# Designing a minibinder for a Staphylococcus felis DUF3870 domain-containing protein

Target sequence: MRQEDQVYLIVVGFAHLPKGTPLYEVHKYIASVLKVNTNNHTIVDASFNYLLPLTNEFITTLIKNYKVTDGLEPISKIIEKHYVATEQKALIQSLNACFERYYEHCKKHKITFNH

Starting binder: SESPEEIVDEVVDMFADRGGDNKAVIEMIEAMIARLSKAGNSEEVKNLLEILRAILKIVKSQQ

Predicted structure:
Amino acid sequence: MRQEDQVYLIVVGFAHLPKGTPLYEVHKYIASVLKVNTNNHTIVDASFNYLLPLTNEFITTLIKNYKVTDGLEPISKIIEKHYVATEQKALIQSLNACFERYYEHCKKHKITFNH
Amino acid sequence: SESPEEIVDEVVDMFADRGGDNKAVIEMIEAMIARLSKAGNSEEVKNLLEILRAILKIVKSQQ
Repeated sequence: MRQEDQVYLIVVGFAHLPKGTPLYEVHKYIASVLKVNTNNHTIVDASFNYLLPLTNEFITTLIKNYKVTDGLEPISKIIEKHYVATEQKALIQSLNACFERYYEHCKKHKITFNH
Repeated sequence: SESPEEIVDEVVDMFADRGGDNKAVIEMIEAMIARLSKAGNSEEVKNLLEILRAILKIVKSQQ
């Protein structure tokens, strides 16, 4: 395996749930975990600490292969369209945190966005 | 003691530094989970365990 095929990054983004939602009584924070291919900046896998397994698989399918360098707005529209739930805004916020962590890592390590 | 974010950052940094050596990362996360599982039943510990398990799933995933 060449180094380029194995250059993955894991980013974790947190968000606060609003009080009064069902998940707040179990989880004060939610976390989205993304595995990103740094060669092409695409999401290759995802996991979430707060959702039922079926919901985790559904959201992962929606965002898999999305190019992080395209920004949050297009993926937020996809989630808004396909995931109608009280946690929707918190999910999007946690993904924004993941994207910001990825951008910070790329700047620190001089990884280019030319894709 | 470290905050949940600091613990997560340490795991994430180790994964990035190891360049795809997932075995060492998996062993470290599993050890962290084992220790924290015995630390108590606080909401913070339970939440952190769920996050570590979510990270572990992603470290183990094959792409």

All structures and binding outcomes here are computer predictions, not laboratory measurements.

## Round 1: E5F

Problem: Binder E5, in helix 1, rests against target F14. What does the aromatic substitution E5F do?

Solution: Computed binding goes down, and the starting design stays. The variant has no reliable predicted placement, so an aromatic neighbor alone seems insufficient reason to add a ring.

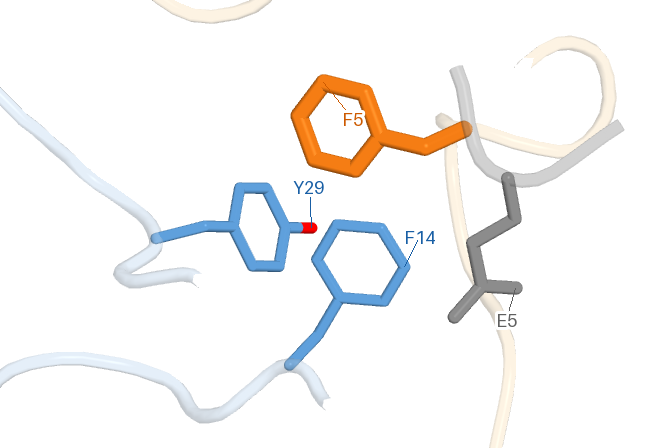
E5F near target F14 and Y29, with the old side chain gray, the new one orange and target residues blue. Each close-up shows one of several predicted models, with close polar atoms joined by dashes; only those that persist from model to model count as bonds in the text.

## Round 2: G19T

Problem: Binder loop residue G19 grazes target Q6. How does G19T fare?

Solution: It underperforms the starting design in silico and is dropped. T19 meets target D5 and Q6, but binder V12 and E50 stop packing against target I10 and H27, respectively. The loop may need glycine's backbone freedom.

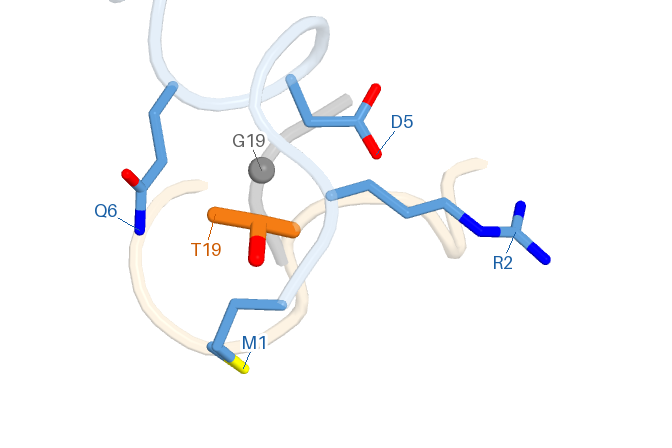
G19T beside target M1, R2, D5 and Q6.

## Round 3: Q63N

Problem: The binder's terminal Q63 touches target V44 and makes a backbone hydrogen bond to target Y8. What follows from shortening it with Q63N?

Solution: Computed binding goes up, making this the best design so far. N63 lies against target Y8 and V44 and hydrogen-bonds to K35. The shorter side chain probably positions its amide better for that lysine.

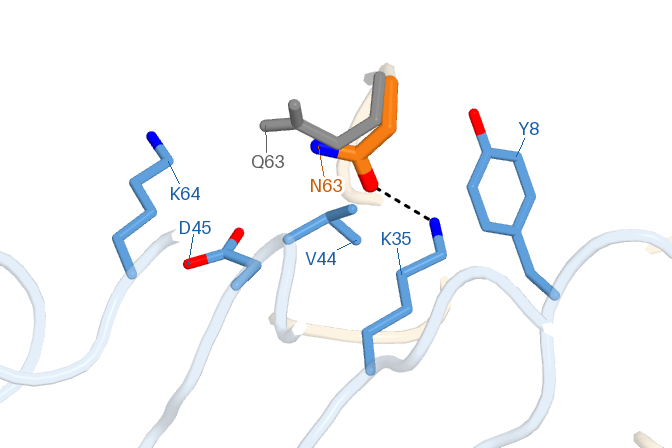
Q63N with target Y8, K35, V44 and D45.

## Round 4: A54L

Problem: In binder helix 3, A54 only brushes target V33, S47, F48 and N49. Does the larger side chain of A54L help?

Solution: The variant scores below the best design so far, so alanine stays. L54 contacts target V33, F48 and N49 and makes a backbone hydrogen bond to S47. However, binder V8 loses target F14, binder I51 loses target A31, and binder N47 loses its hydrogen bond to target N49. The added bulk may push other parts of the interface apart.

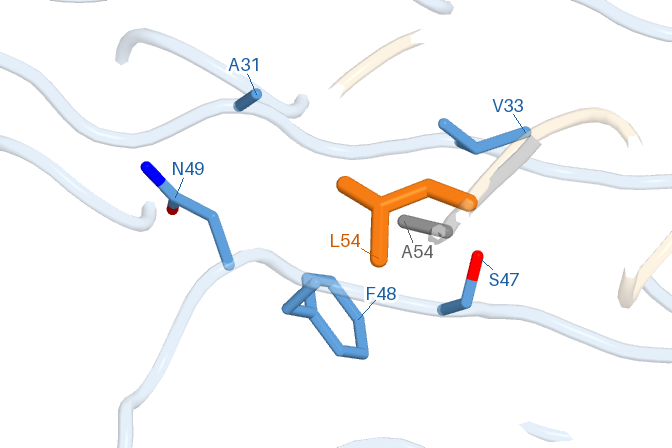
A54L among target A31, V33, S47, F48 and N49.

## Round 5: G19S

Problem: In the best design so far, binder loop residue G19 has no lasting target contact. What happens with G19S?

Solution: Computed binding goes down sharply, and glycine remains. S19 makes no steady contact either. Binder A54 gains a backbone hydrogen bond to target S47, while binder F15 loses target Y8. As with threonine, a side chain may disturb the loop's shape.

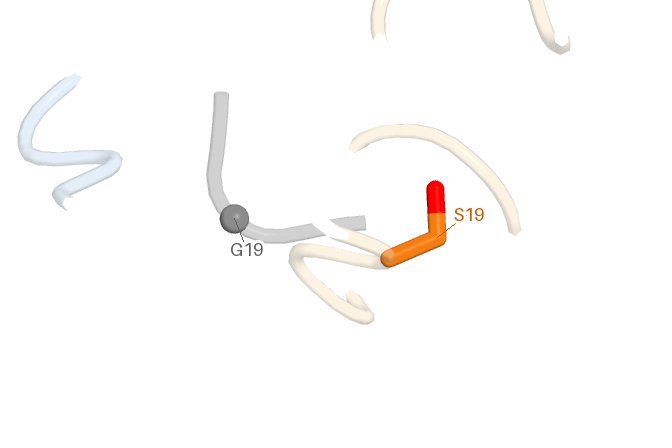
G19S, with the old binder laid onto the new pose and no target residue close enough to draw.

## Round 6: N47Q

Problem: Binder N47, in helix 3, touches target H27 and Y29 and hydrogen-bonds to N49. Does lengthening it with N47Q matter?

Solution: Computed binding is about level, and the substitution is not adopted. Q47 keeps the packing but loses the hydrogen bond, suggesting that this bond contributes little by itself.

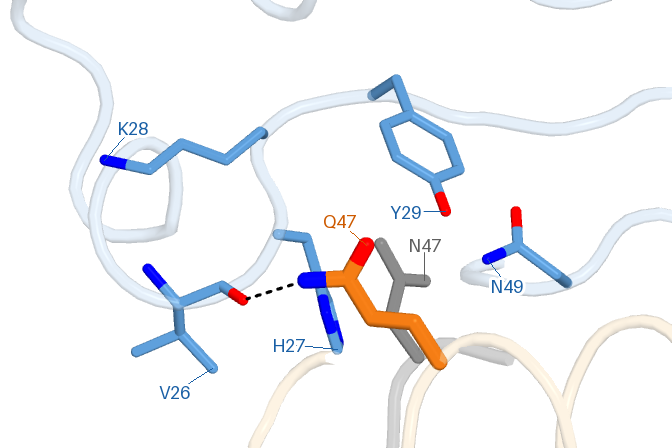
N47Q near target H27, Y29 and N49.

## Round 7: E5M

Problem: E5M puts a flexible, nonpolar side chain where binder helix 1 meets target F14. How does it compare?

Solution: It scores far below the best design so far and is discarded. No dependable binding arrangement emerges. Both hydrophobic replacements lose ground, so glutamate's charge or polarity may matter, although its contact with target F14 does not explain why.

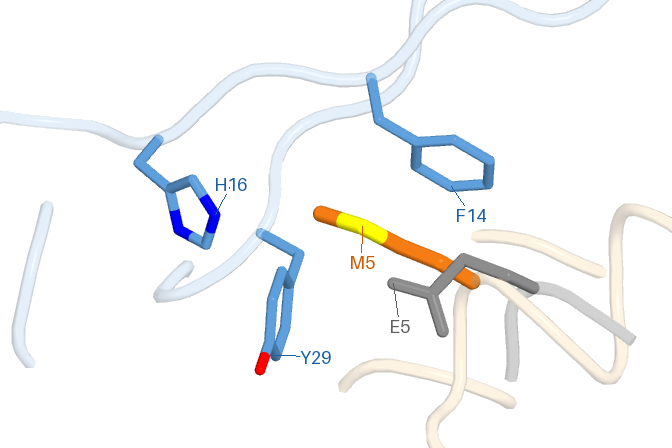
E5M with target F14, H16 and Y29.

## Round 8: I58S

Problem: Binder I58, in helix 3, nestles among target I10, V33, K35, D45, A46 and S47, with a backbone hydrogen bond to K35. What does I58S do?

Solution: Computed binding goes down steeply, so the substitution is rejected. The complex can no longer be modelled with confidence. Small, polar serine probably leaves the nonpolar surface of these target strands poorly covered.

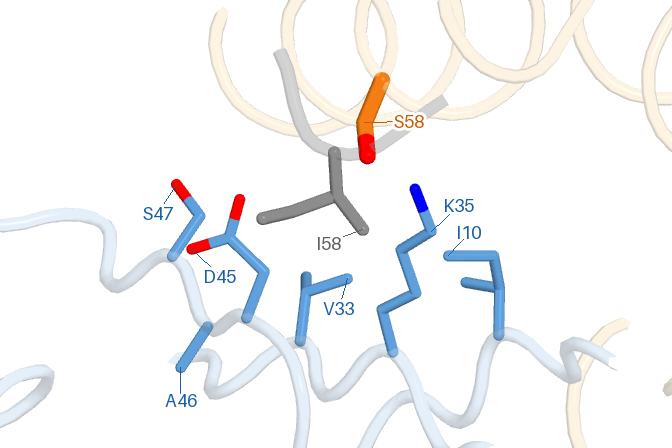
I58S among target I10, V33, K35, D45, A46 and S47.

## Round 9: V8P

Problem: Binder V8, in helix 1, sits against target V12 and F14. What is the effect of V8P?

Solution: The variant greatly underperforms in silico, and valine stays. Its placement on the target is uncertain. Proline lacks the backbone NH used in helical hydrogen bonds and likely distorts this helix.

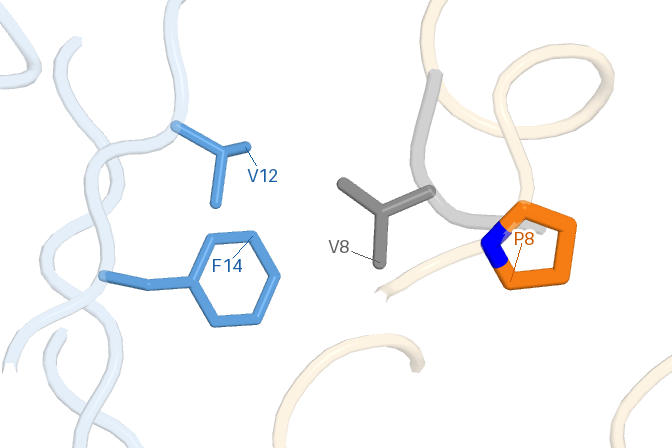
V8P near target V12 and F14, with the variant laid onto the earlier design's pose.

## Round 10: I58V

Problem: I58V trims a carbon from the binder side chain facing target I10, V33, K35 and D45 through S47. Which way does the prediction move?

Solution: Computed binding goes up, and I58V joins Q63N in the best design so far. V58 stops packing against target K35 but keeps the backbone hydrogen bond and its other contacts. Binder P4 now meets target Y29, and binder A54 gains a backbone hydrogen bond to target S47. Unlike serine, valine remains branched and hydrophobic, and its smaller size may let the helix settle better than isoleucine does.

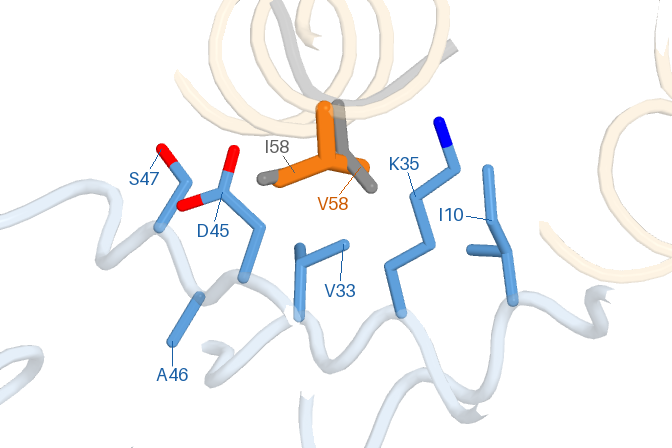
I58V facing target I10, V33, K35, D45, A46 and S47.

## Round 11: P4F

Problem: Binder P4, at the start of helix 1, leans on target Y29. How does P4F fare?

Solution: It scores far below the best design so far and is set aside. F4 reaches target F14 as well as Y29, but contacts shift elsewhere: binder N47 and I51 stop packing on target Y29, and binder V58 loses target D45. The ring may displace helix 3, or proline may suit this helix start better.

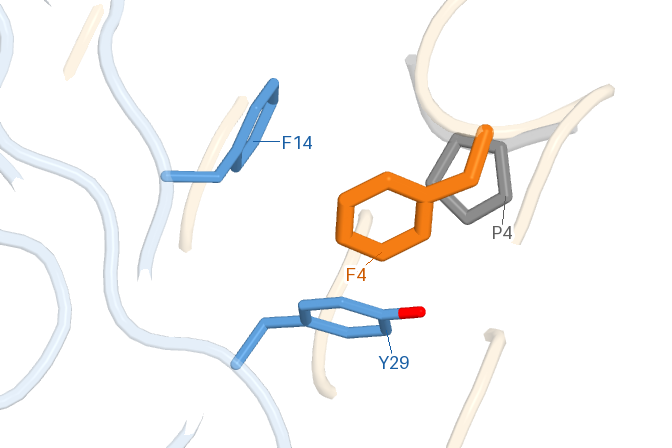
P4F beside target F14 and Y29.

## Round 12: V8Y

Problem: What happens when V8Y puts a ring where binder helix 1 touches target V12 and F14?

Solution: Computed binding goes far down, and valine is retained. No trustworthy complex is predicted. Tyrosine may be too large here; together with the proline result, this suggests a need for a compact residue that preserves the helix.

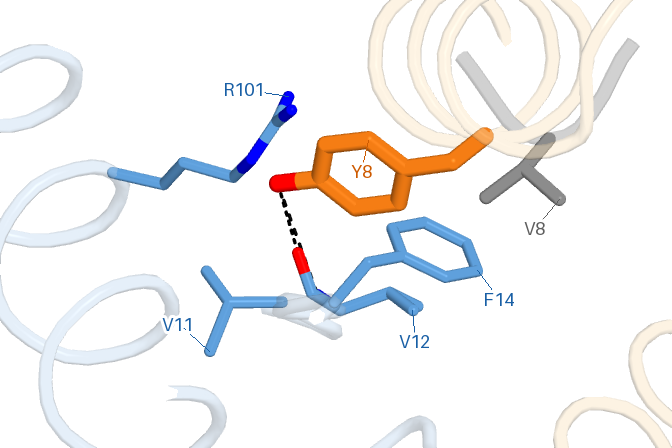
V8Y with target V11, V12, F14 and R101.

## Round 13: D13T

Problem: Binder D13, in helix 1, has no consistent target partner. Does removing its charge with D13T matter?

Solution: The two designs score about the same in silico, and D13 stays. T13 also makes no steady contact, which probably explains the indifference.

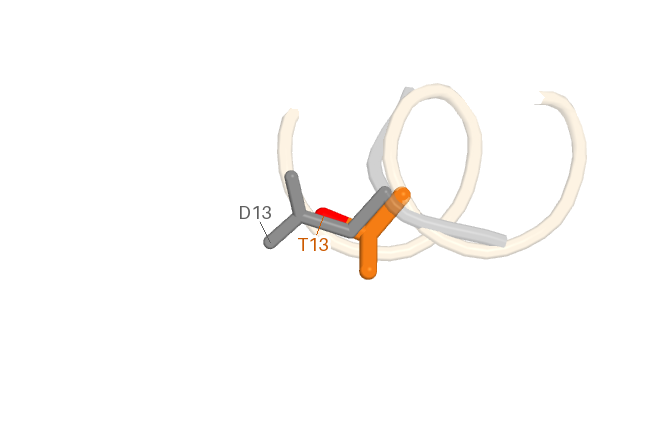
D13T, with no target residue near enough to show.

## Round 14: A54Q

Problem: Binder A54, in helix 3, now touches target S47 and forms a backbone hydrogen bond with it. What does A54Q bring?

Solution: The variant underperforms heavily in silico and is dropped. It lacks a convincing docked position. Since both leucine and glutamine do worse than alanine, limited room is the likely constraint.

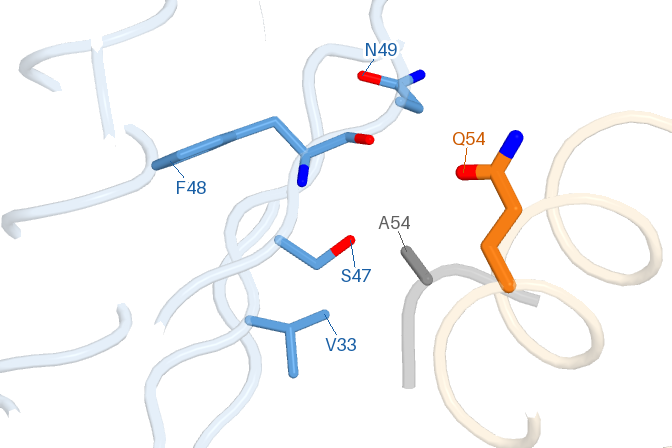
A54Q near target V33, S47, F48 and N49.

## Round 15: A16V

Problem: Binder A16, in helix 1, lightly touches target Q6 and L9. How does A16V compare?

Solution: Computed binding goes down markedly, so alanine remains. V16 reaches target H105, but among other shifts, binder V12, F15 and A54 lose their packing on target I10, Y8 and S47, respectively. The branched side chain may change how helix 1 sits.

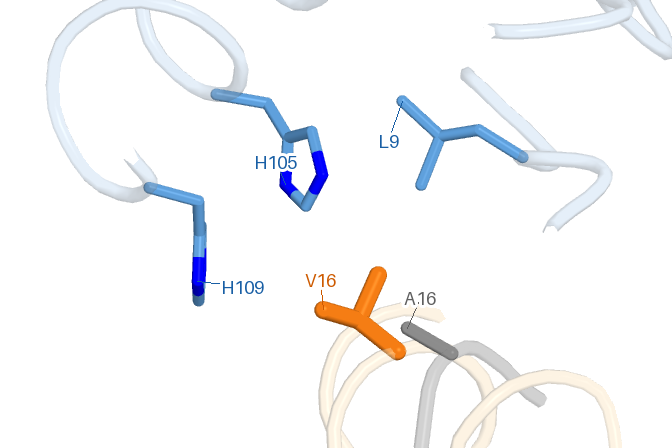
A16V with target L9, H105 and H109.

## Round 16: E50M

Problem: Binder E50, in helix 3, contacts and hydrogen-bonds to target H27. What does E50M change?

Solution: Computed binding holds roughly steady, and glutamate stays. M50 spreads across target H27, N49, Y50 and L51. The hydrogen bond to H27 disappears, however, along with some binder contacts to target Y29 and S47. Gains and losses plausibly cancel.

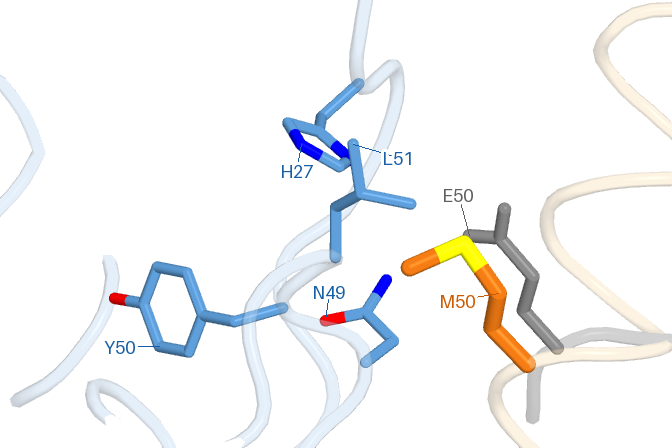
E50M among target H27, N49, Y50 and L51.

## Round 17: P4T

Problem: P4T replaces the proline in binder helix 1 that rests on target Y29. How does a small polar residue do?

Solution: It scores below the best design so far and is not kept. T4 only skims target Y29, and binder N47 and A54 lose hydrogen bonds to target Y29 and S47, respectively. With phenylalanine also worse, proline's compact, rigid ring may help position the binder.

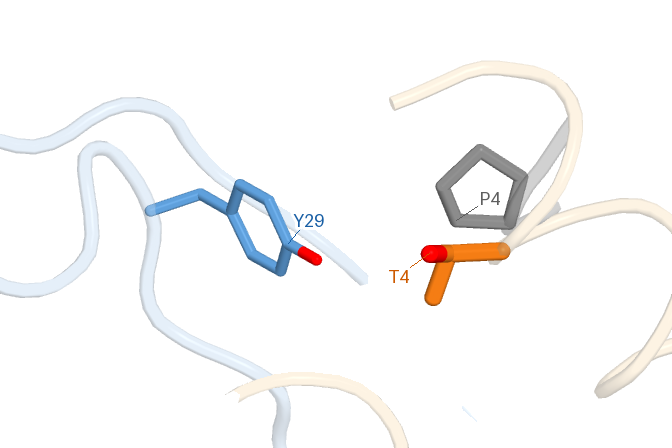
P4T beside target Y29.

## Round 18: Q62W

Problem: Q62, in the binder's terminal loop, makes no persistent target contact. What follows from Q62W?

Solution: Computed binding goes down a long way, and glutamine remains. W62 finds no stable partner, while binder F15 loses target Y8 and binder I51 loses target Y29. The local contacts do not explain so large a drop.

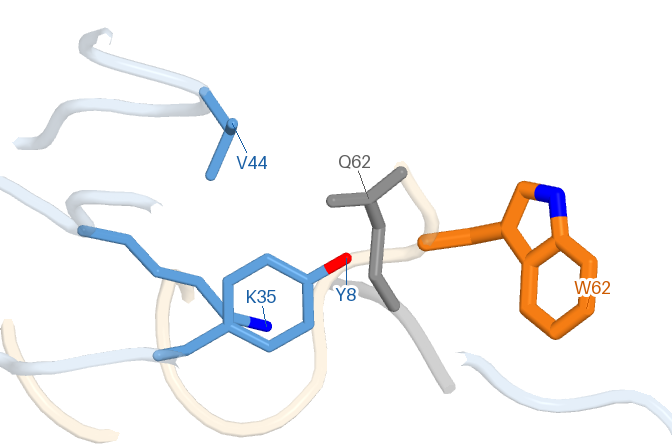
Q62W near target Y8, K35 and V44.

## Round 19: F15Y

Problem: Binder F15, in helix 1, lies across target Y8, L9 and I10. What does adding a hydroxyl with F15Y do?

Solution: The variant outperforms the best design so far in silico and is kept. Y15 retains those contacts, and binder R18 gains hydrogen bonds to the backbone of target D5 and Y8. These may outweigh the loss of binder E50's packing on target H27 and binder A54's hydrogen bond to target S47. The hydroxyl's own role is unclear.

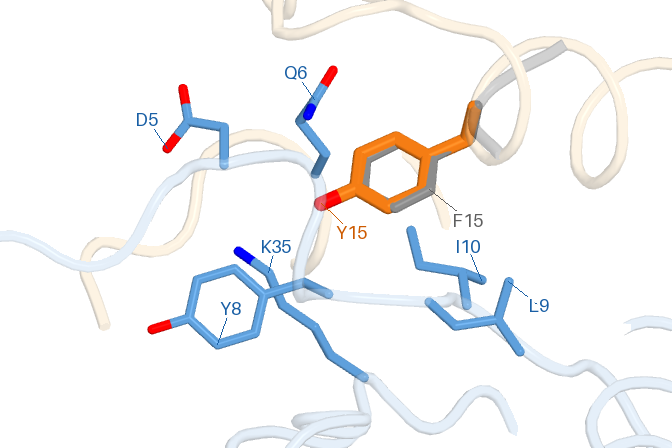
F15Y with target D5, Q6, Y8, L9, I10 and K35.

## The final design

The overall best design combines Q63N, I58V and F15Y, and its computed binding is far above that of the start, with a confidently predicted interface.

Final binder: SESPEEIVDEVVDMYADRGGDNKAVIEMIEAMIARLSKAGNSEEVKNLLEILRAILKVVKSQN

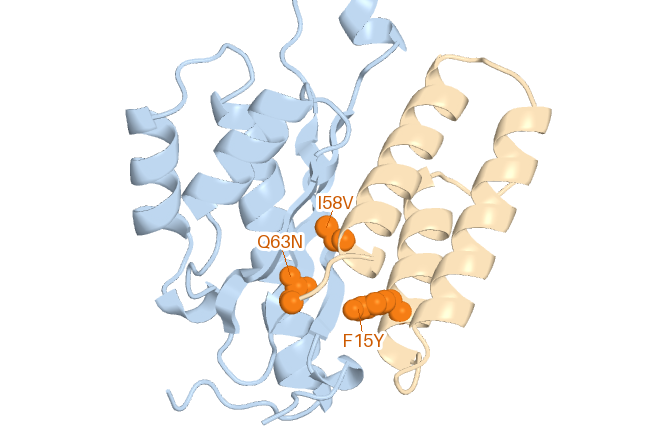
The final complex, with the target pale blue, the binder pale orange and the side chains changed by F15Y, I58V and Q63N as orange spheres.

## What this target wants from a binder

The predictions favor closely fitted hydrophobic side chains against the target's strands. From binder helix 1, V8 covers target V12 and F14, binder V12 meets target I10, and binder Y15 spans target Y8 through I10, where tyrosine does better than phenylalanine. From helix 3, binder I51, I55, V58 and V59 cover a surface that includes target I10, V12, A31 and V33. Binder position 58 favors valine over isoleucine, and both far over serine.

Polar contacts border this core. Binder D9 and K57 form salt bridges with target R101 and D45, respectively, and binder R18 bonds to the target backbone. Binder S61 and N63 engage target K35 and its neighbors, with asparagine favored over glutamine at the terminus.

The predictions also favor keeping binder P4, E5 and G19, along with alanine at positions 16 and 54, while D13T, N47Q and E50M make little difference. They argue against proline or a large ring at binder position 8, tryptophan at 62, and added bulk that wins a local contact at the expense of the wider fit.